The target is SecB from Variovorax, a protein-export chaperone. Its binding site combines an exposed strand edge, a neighboring helix and a largely hydrophobic loop.

Target sequence: MNELHPIQLHEIVVSQISCVINDPVAAKEFEGEIDLAIQSGTSDIEPGDSHVAVGIKATVTTVKKIDDKSIFEIFVDLNGQFIVDLERFKFEHLEEWSRTNAPFLLIPYVREHVYGMALRAGISGLILPLLIQPRKLPSNEK

Starting minibinder, 66 residues: WRWYRISFRIRYENGKIVSVTLFLYDDNRRAAVKIERDFEDFDDDDIELFSRLIDWFLRNFARRDR

Predicted starting complex, target first:
């Protein structure tokens, strides 16, 4: 019986979180569209490495602008450090796992930072969409 | 480090998500694929659709410089 996944999230490091409110009244009353831009990245790894870092940068901006500025802007930059049991997980699969699986594991932390900053700034209901990693291996239908 | 870019446009009404548009980017382009769904209630099927598309993008387009 397996106990834990052979890859574990050891540490989350936040390098930047920011929330800028350019129009507090409009932000408090906000209804409309936002743009959420996510950049996902992985550290370079070499054979024998049992660690990989995965980064997420997320920018939230309102589509509506007042005086050529968005109503509000929220930014999160964080990295997850993953530790790999190479006896149970083949190194040759690590790059793909880090690129395709790890982002789904880190997004909930990004969602919490965005939600928390928005709430403190008086912007209610800014919950980002939930994503659930597909449980099955990709098929040739892709 | 190698970076990949994904964007959503999300519309809120009365504190609820009512529309989501997914943009999947080539390294050099603003959007390679645009998919839009209108939701009154964001449910598990909608979540799975976007999750499968993002997973497909990361596996197939993100490997172009392999």
């Amino acid at each position: 019986m397996n106990e834990l996944h052979p890859i574990q999230l050891h540490e989350i490091v936040v390098s930047q979180i920011s929330c800028v409110i350019n129009d507090p009244v409009a932000a408090k009353e906000f209804e409309g569209e936002i743009d959420l831009a996510i950049q996902s990245g992985t550290s370079d790894i070499e054979p024998g490495d049992s660690h990989v870092a995965v980064g997420i940068k997320a920018t939230v901006t309102t589509v509506k602008k007042i005086d050529d500025k968005s109503i509000f802007e929220i930014f999160v930059d964080l990295n997850g450090q993953f530790i790999v049991d190479l006896e149970r997980f083949k190194f040759e699969h690590l790059e793909e796992w880090s690129r395709t699986n790890a982002p789904f594991l880190l997004i909930p932390y990004v969602r919490e930072h965005v939600y928390g900053m928005a709430l403190r700034a008086g912007i209610s209901g800014l919950i980002l969409p939930l994503l659930i990693q597909p449980r099955k291996l990709p098929s040739n239908e892709k | 480090w190698r970076w990949y870019r994904i964007s959503f446009r999300i519309r809120y009404e009365n504190g609820k998500i009512v529309s989501v548009t997914l943009f999947l980017y080539d390294d050099n382009r603003r959007a390679a694929v645009k998919i839009e769904r209108d939701f009154e209630d964001f449910d598990d099927d909608d979540i799975e659709l976007f999750s499968r598309l993002i997973d497909w993008f990361l596996r197939n387009f993100a490997r172009r410089d392999r």

Every structure and binding outcome here is computed, and nothing is measured.

At the start, the binder's first strand pairs with the target's edge from Gly32 to Ser40. The binder's helix lies against the target loop around Leu131 and the target helix bearing Glu96, Arg99 and Phe104. Each round modifies the template, meaning the best design so far, and is judged against it.

## Round 1

With W1M and Y4H, predicted binding is stronger, and both enter the template. At the binder's tip, Met1 keeps target Gly41 through Ser43 but gives up tryptophan's reach to Ala53 through Gly55. His4 retains the backbone hydrogen bond to target Ser40 while shedding the packing against Ser40 and Arg99. Binder Leu58 gains target Pro103, but the contacts offer no clear explanation.

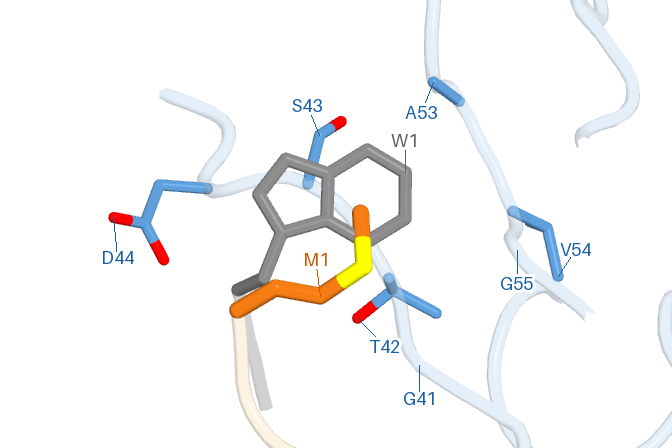
W1M beside target Gly41, Thr42 and Ser43, with the old side chain gray, the new one orange and target residues blue. In every panel, a dashed line is a polar contact in that particular model; the text follows the consensus of the predictions, so the two can differ.

## Round 2

R9S and E13D make the modelled interaction much weaker and are dropped. In the first strand, Arg9 forms a salt bridge with target Asp35 and rests against Glu33 and Val63, whereas serine hardly reaches them. Asp13 brings negative charge near target Glu31, and binder Tyr12 loses its backbone bond to target Gly32. Both changes plausibly suit this acidic stretch poorly.

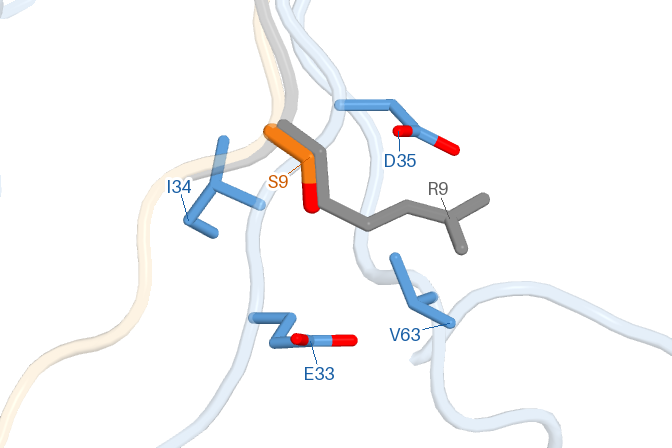
R9S with target Glu33, Asp35 and Val63.

## Round 3

H4Y with S7R is disfavored by the calculation, so the template stands. Tyr4 regains target Arg99, and Arg7, replacing a scarcely engaged serine, contacts target Ala37 and pairs with Asp35. However, binder Leu58 loses target Pro103, and binder Arg63 approaches the like-charged Arg99, which may offset those additions.

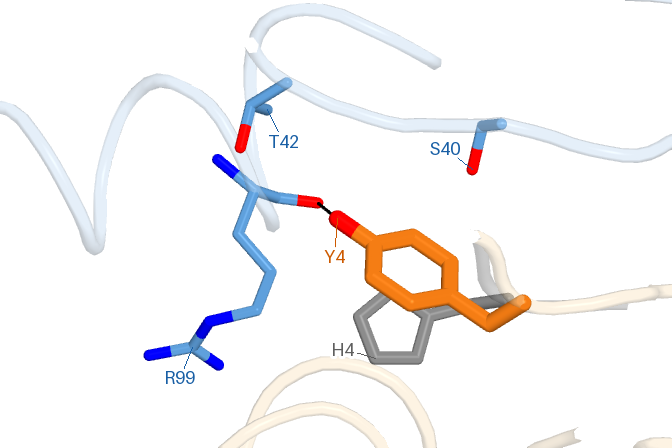
H4Y near target Ser40, Thr42 and Arg99.

## Round 4

The predicted effect of F8P and F50V is strongly negative, and neither is kept. The binder can no longer be placed reliably. In the template, Phe8 makes a backbone hydrogen bond with target Leu36, while Phe50, on the binder's helix, only grazes target Leu131. Proline lacks an amide hydrogen and probably disrupts strand pairing, though the smaller valine could also unsettle the fold.

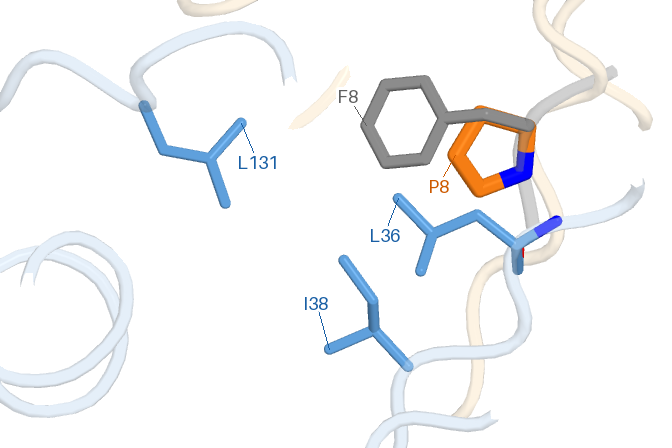
F8P with target Leu36, Ile38 and Leu131.

## Round 5

R2K and L58W give a better predicted binder, which becomes the template. Position 2 stays peripheral. On the binder's helix, Trp58 preserves leucine's contacts with target Arg99, Thr100 and Pro103 and extends to Phe104. Its broad ring likely covers this hydrophobic patch more fully, although the two changes are not tested apart. Packing against target Ile38 also passes from binder Phe8 to Ile6.

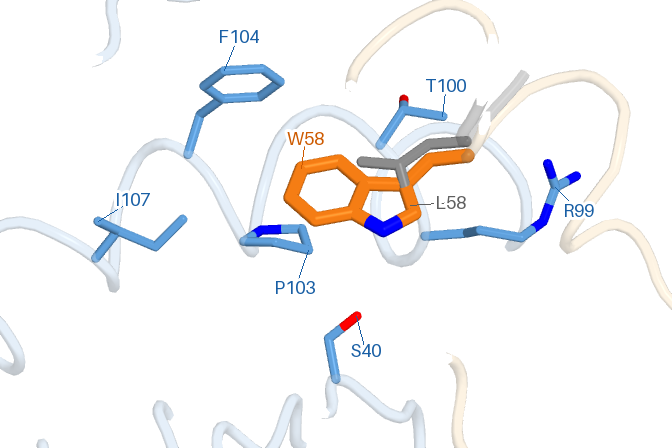
L58W among target Thr100, Pro103 and Phe104.

## Round 6

After I6F and R59E, predicted binding is much weaker, and the pair is discarded. Phe6 keeps isoleucine's contacts with target Ile38. On the helix, Arg59's salt bridge to target Glu96 gives way to a meeting of negative charges, although Glu59 pairs with target Arg99. Binder Arg52, Ile54 and Asp55 each lose some packing, suggesting that charge reversal or added bulk unseats the helix.

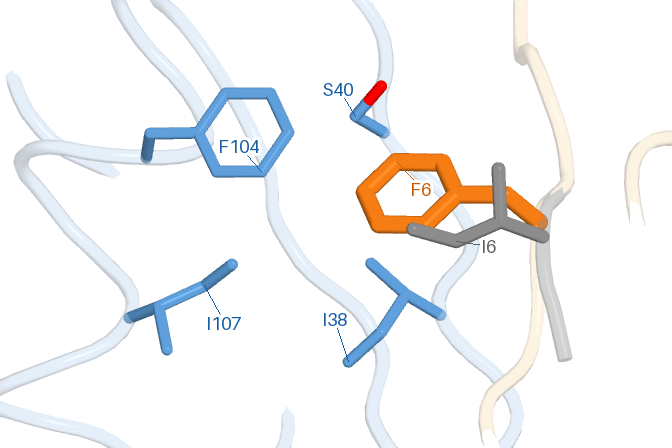
I6F near target Ile38, Phe104 and Ile107.

## Round 7

S19R and R63P make the modelled interaction stronger, and both carry forward. Position 19, in the second strand, has no persistent target contact before or after. Pro63, just beyond the helix, still lies against target Arg99 but without arginine's positive charge, and binder His4 now reaches Arg99 too. Relief of repulsion is a reasonable inference, though S19R may contribute.

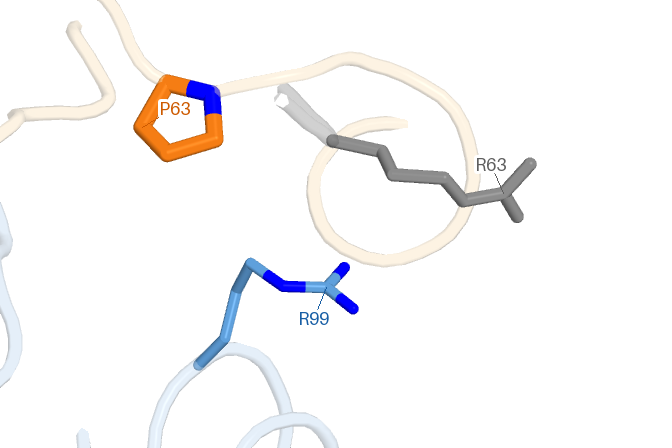
R63P beside target Arg99, with the old binder overlaid on the new pose.

## Round 8

N14D plus E48Y yields a poorer predicted binder and is set aside. Position 48 on the binder's helix, previously unengaged, now rests its tyrosine against Ile132 in the target loop. But the binder's turn loses Asn14's backbone hydrogen bond to target Glu31 and presents an aspartate to that acid, a cost that may outweigh the new packing.

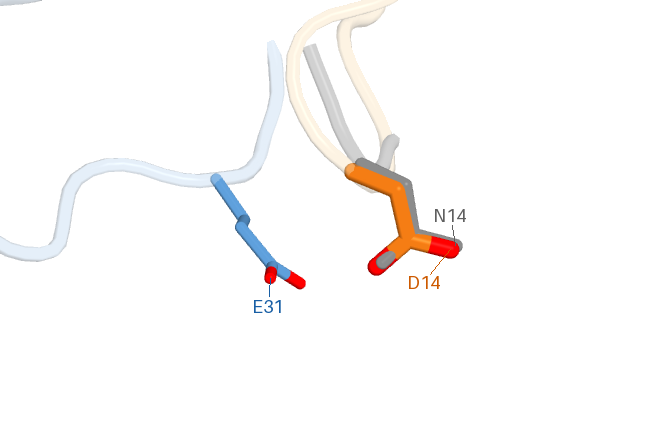
N14D next to target Glu31.

## Round 9

For R5E and S7I, the predicted effect is negative, leaving the template unchanged. Glu5 touches target Gln39 as arginine does, Ile7 settles against target Ala37, and binder Phe8 gains target Ile38 and Leu131. These contacts do not explain the decline; extra negative charge facing an acidic target might.

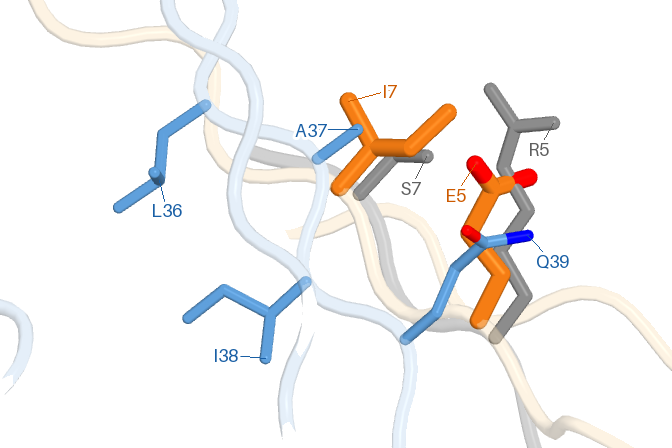
R5E and S7I along target Leu36 through Gln39.

## Round 10

R5E with D38E is strongly disfavored by the calculation and is not retained. Position 5 still meets target Gln39, and position 38, in the binder's third strand, remains off the interface. Binder Arg19 even gains a salt bridge to target Glu33. The size of the loss is unexplained by the contacts.

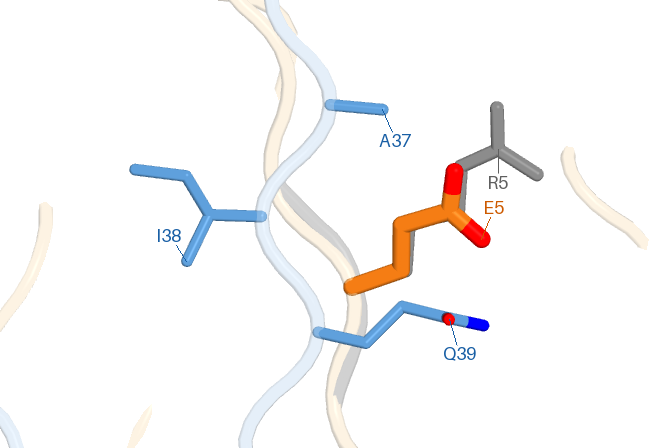
R5E beside target Ala37, Ile38 and Gln39.

## Round 11

Combining R5E and R59E leaves predicted binding far weaker, so the template stays. Glu5 retains target Gln39, while Glu59 keeps target Arg99 and Thr100 but faces Glu96 with like charge instead of a salt bridge. Binder Ile6, Phe42 and Ile47 lose packing against target Ile38, Pro129 and Leu130, respectively, so the charge reversals may disturb distant contacts too.

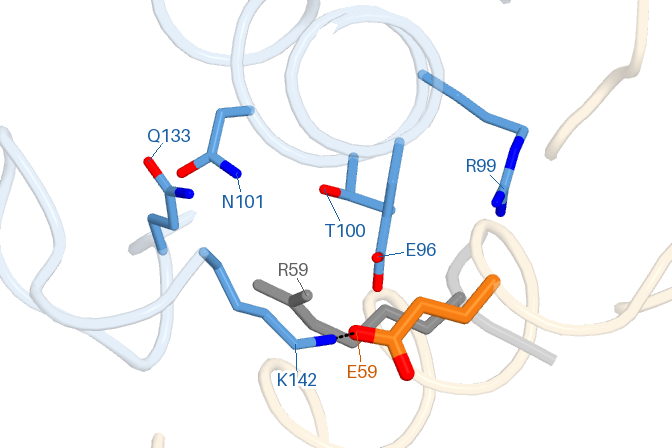
R59E with target Glu96, Arg99 and Thr100.

## Round 12

M1Y and S51Y produce a much poorer predicted binder, and neither advances. Tyr1 adds target Ala53. Tyr51 spreads across target Phe104, Ile132 through Pro134, and Leu137, but sacrifices serine's hydrogen bond to the Ile132 backbone. Its helix neighbors Ile47 and Arg52 lose loop contacts, suggesting that the ring is too bulky here.

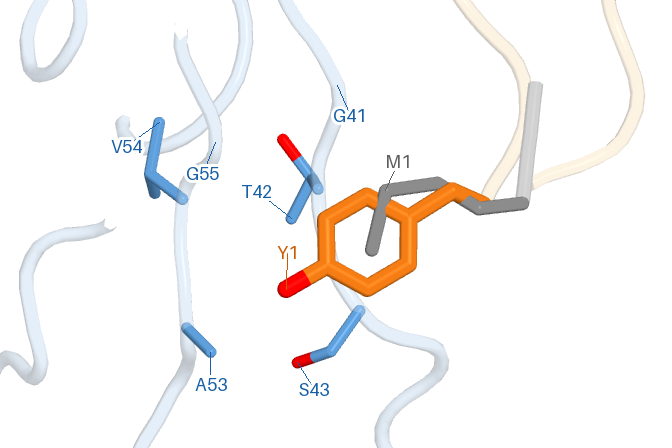
M1Y near target Gly41 through Ser43 and Ala53.

## Round 13

With S7I and R59E, the modelled interaction gets much weaker, and both are dropped. Ile7 contacts target Asp35 and Ala37. Glu59 leaves target Glu96, Arg99 and Thr100 for a salt bridge with Arg135, and binder Ser51 loses its hydrogen bond to target Ile132. Glutamate at 59 thus fares badly with different partners, making it the likely liability.

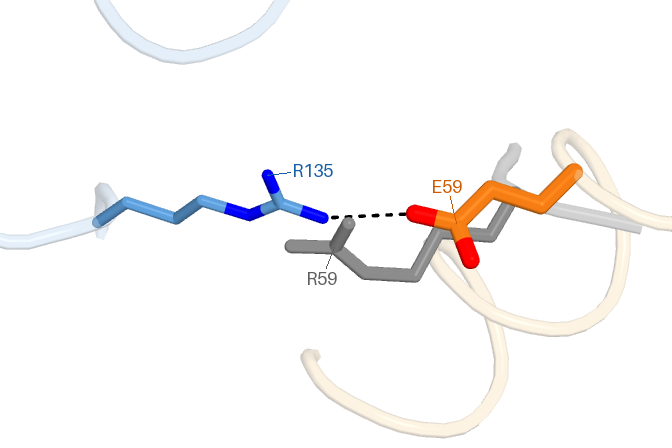
R59E and target Arg135, with the old binder overlaid on the new pose.

## Round 14

R5E and F8L are together disfavored by the calculation, and the template holds. Glu5 keeps target Gln39, and Leu8 keeps both the backbone bond and side-chain contact with target Leu36. With contacts essentially unchanged, either the reversed charge or the smaller hydrophobic side chain could be responsible.

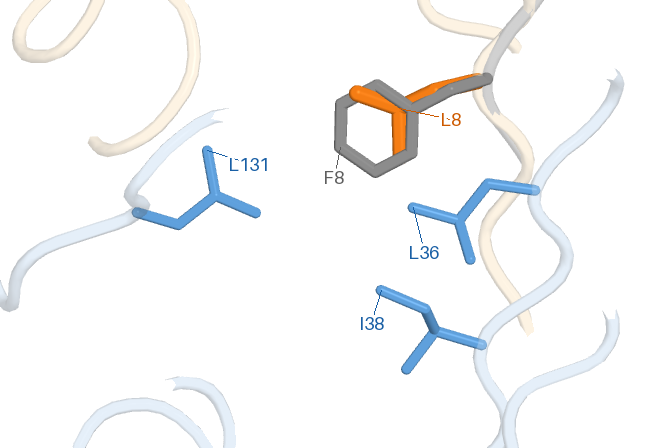
F8L beside target Leu36, Ile38 and Leu131.

## Round 15

D55L and R59L leave predicted binding about the same and are not adopted. Leu55 keeps target Phe104 and Pro134 and adds Thr100 and Leu137. Leu59 touches target Glu96 and Thr100 without arginine's salt bridge or the backbone bond to Arg99. The bridge appears dispensable, at least when added nonpolar contact can compensate.

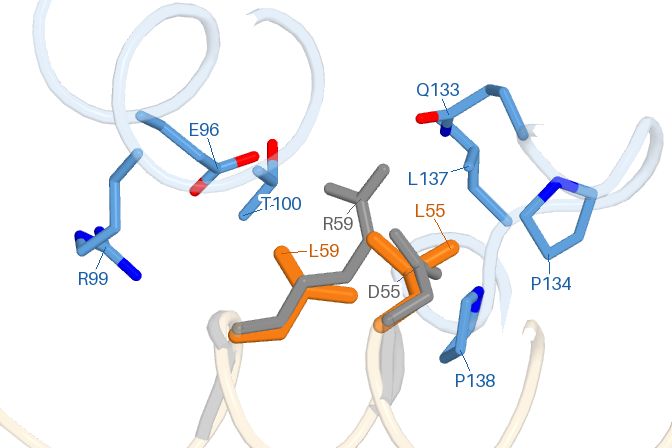
D55L and R59L among target Glu96, Thr100, Pro134 and Leu137.

## Round 16

M1T with I10Y has a strongly negative predicted effect and is discarded. No dependable arrangement of the complex emerges, so the new contacts are unknown. In the template, Ile10 nestles among target Ile34, Leu36 and Pro129, where tyrosine may be too large. Shortening binder Met1 could also matter.

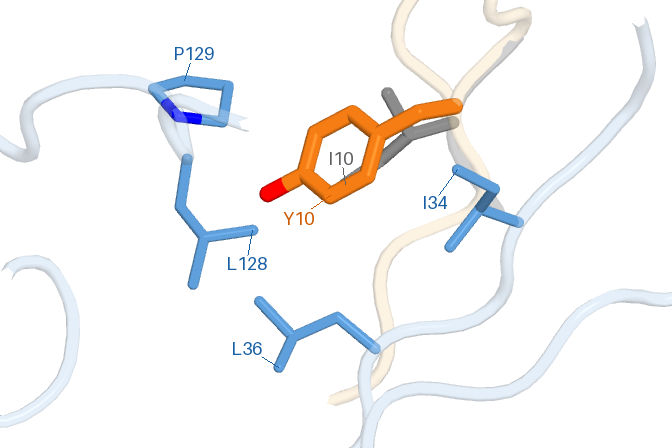
I10Y with target Ile34, Leu36 and Pro129.

## Round 17

Following I10Q and N14H, predicted binding is weaker, and the template remains. His14 preserves the backbone bond to target Glu31. Gln10 holds target Ile34 but loses Leu36 and Pro129, and binder Ile17 and Phe42 also part from Pro129. A polar amide seems a poor center for this hydrophobic cluster.

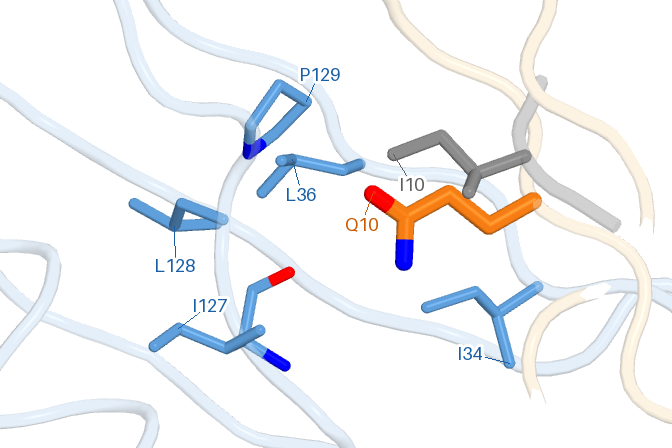
I10Q among target Ile34, Leu36 and Pro129.

## Round 18

F8L and R52Q weaken the modelled interaction and are left behind. Leu8 still meets target Leu36 and Gln52 still meets target Pro134, though binder Ile47 loses target Ile132. This repeat decline with leucine hints that position 8 prefers phenylalanine, but the change is never tested alone.

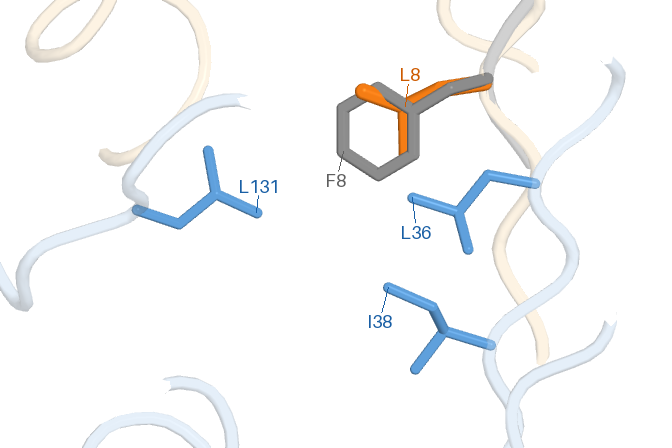
F8L near target Leu36, Ile38 and Leu131.

## Round 19

F8E and S51H make a far poorer predicted binder, and neither is kept. Glu8 retains target Leu36 and finds a salt bridge with Arg111, but brings charge into mostly nonpolar surroundings. His51 forfeits the hydrogen bond to target Ile132 and only brushes Phe104. Binder Ile6, Ile47 and Arg52 also lose packing, and either change could be the cause.

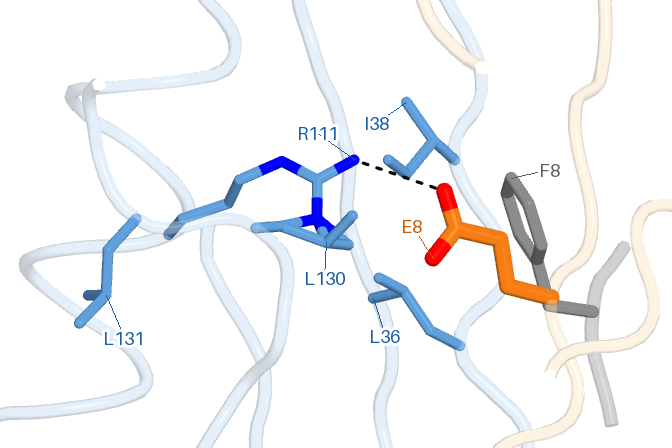
F8E with target Leu36, Ile38, Arg111 and Leu131.

## The resulting design

The best design is the template from round 7, carrying W1M, R2K, Y4H, S19R, L58W and R63P. Its predicted binding is much stronger than that of the start, and its interface is modelled with confidence.

Final sequence: MKWHRISFRIRYENGKIVRVTLFLYDDNRRAAVKIERDFEDFDDDDIELFSRLIDWFWRNFAPRDR

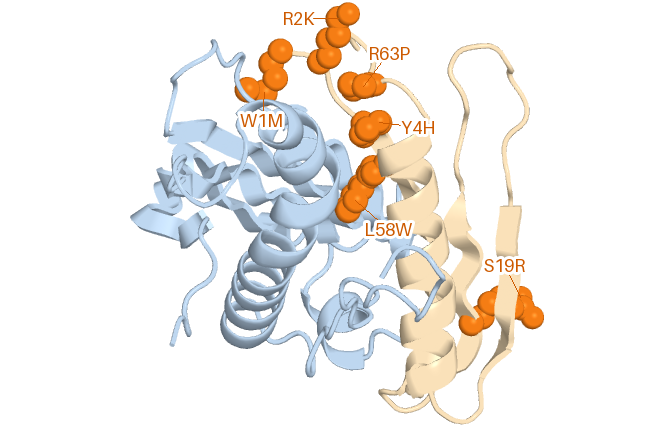
The final complex, with the target pale blue, the binder pale orange and side chains that differ from the start as orange spheres.

## What the predictions favor

Because changes come in pairs, preferences at single positions are inferences. The predictions favor a binder strand paired with target Gly32 through Ser40, with hydrophobic side chains that fit: isoleucine at binder positions 6 and 10 and phenylalanine at 8. Arginines at 5 and 9 appear to suit the acidic target strand, as does a neutral residue at 14.

Along the binder's helix, the favored pattern is a small hydrogen-bonding serine at 51, flanked by nonpolar Ile47 and Ile54 against the target loop, and a large aromatic at 58 over target Pro103 and Phe104. Position 59 accepts arginine, or leucine alongside binder Leu55, while uncharged proline at 63 suits the neighborhood of target Arg99.

The calculations argue against acids at binder positions 5, 14 and 59, proline or glutamate at 8, bulky or polar replacements at 10, and large rings at 51. New contacts and salt bridges often accompany weaker predicted binding here, so they are a poor trade for the existing strand pairing and the packing along target Pro129 through Pro134.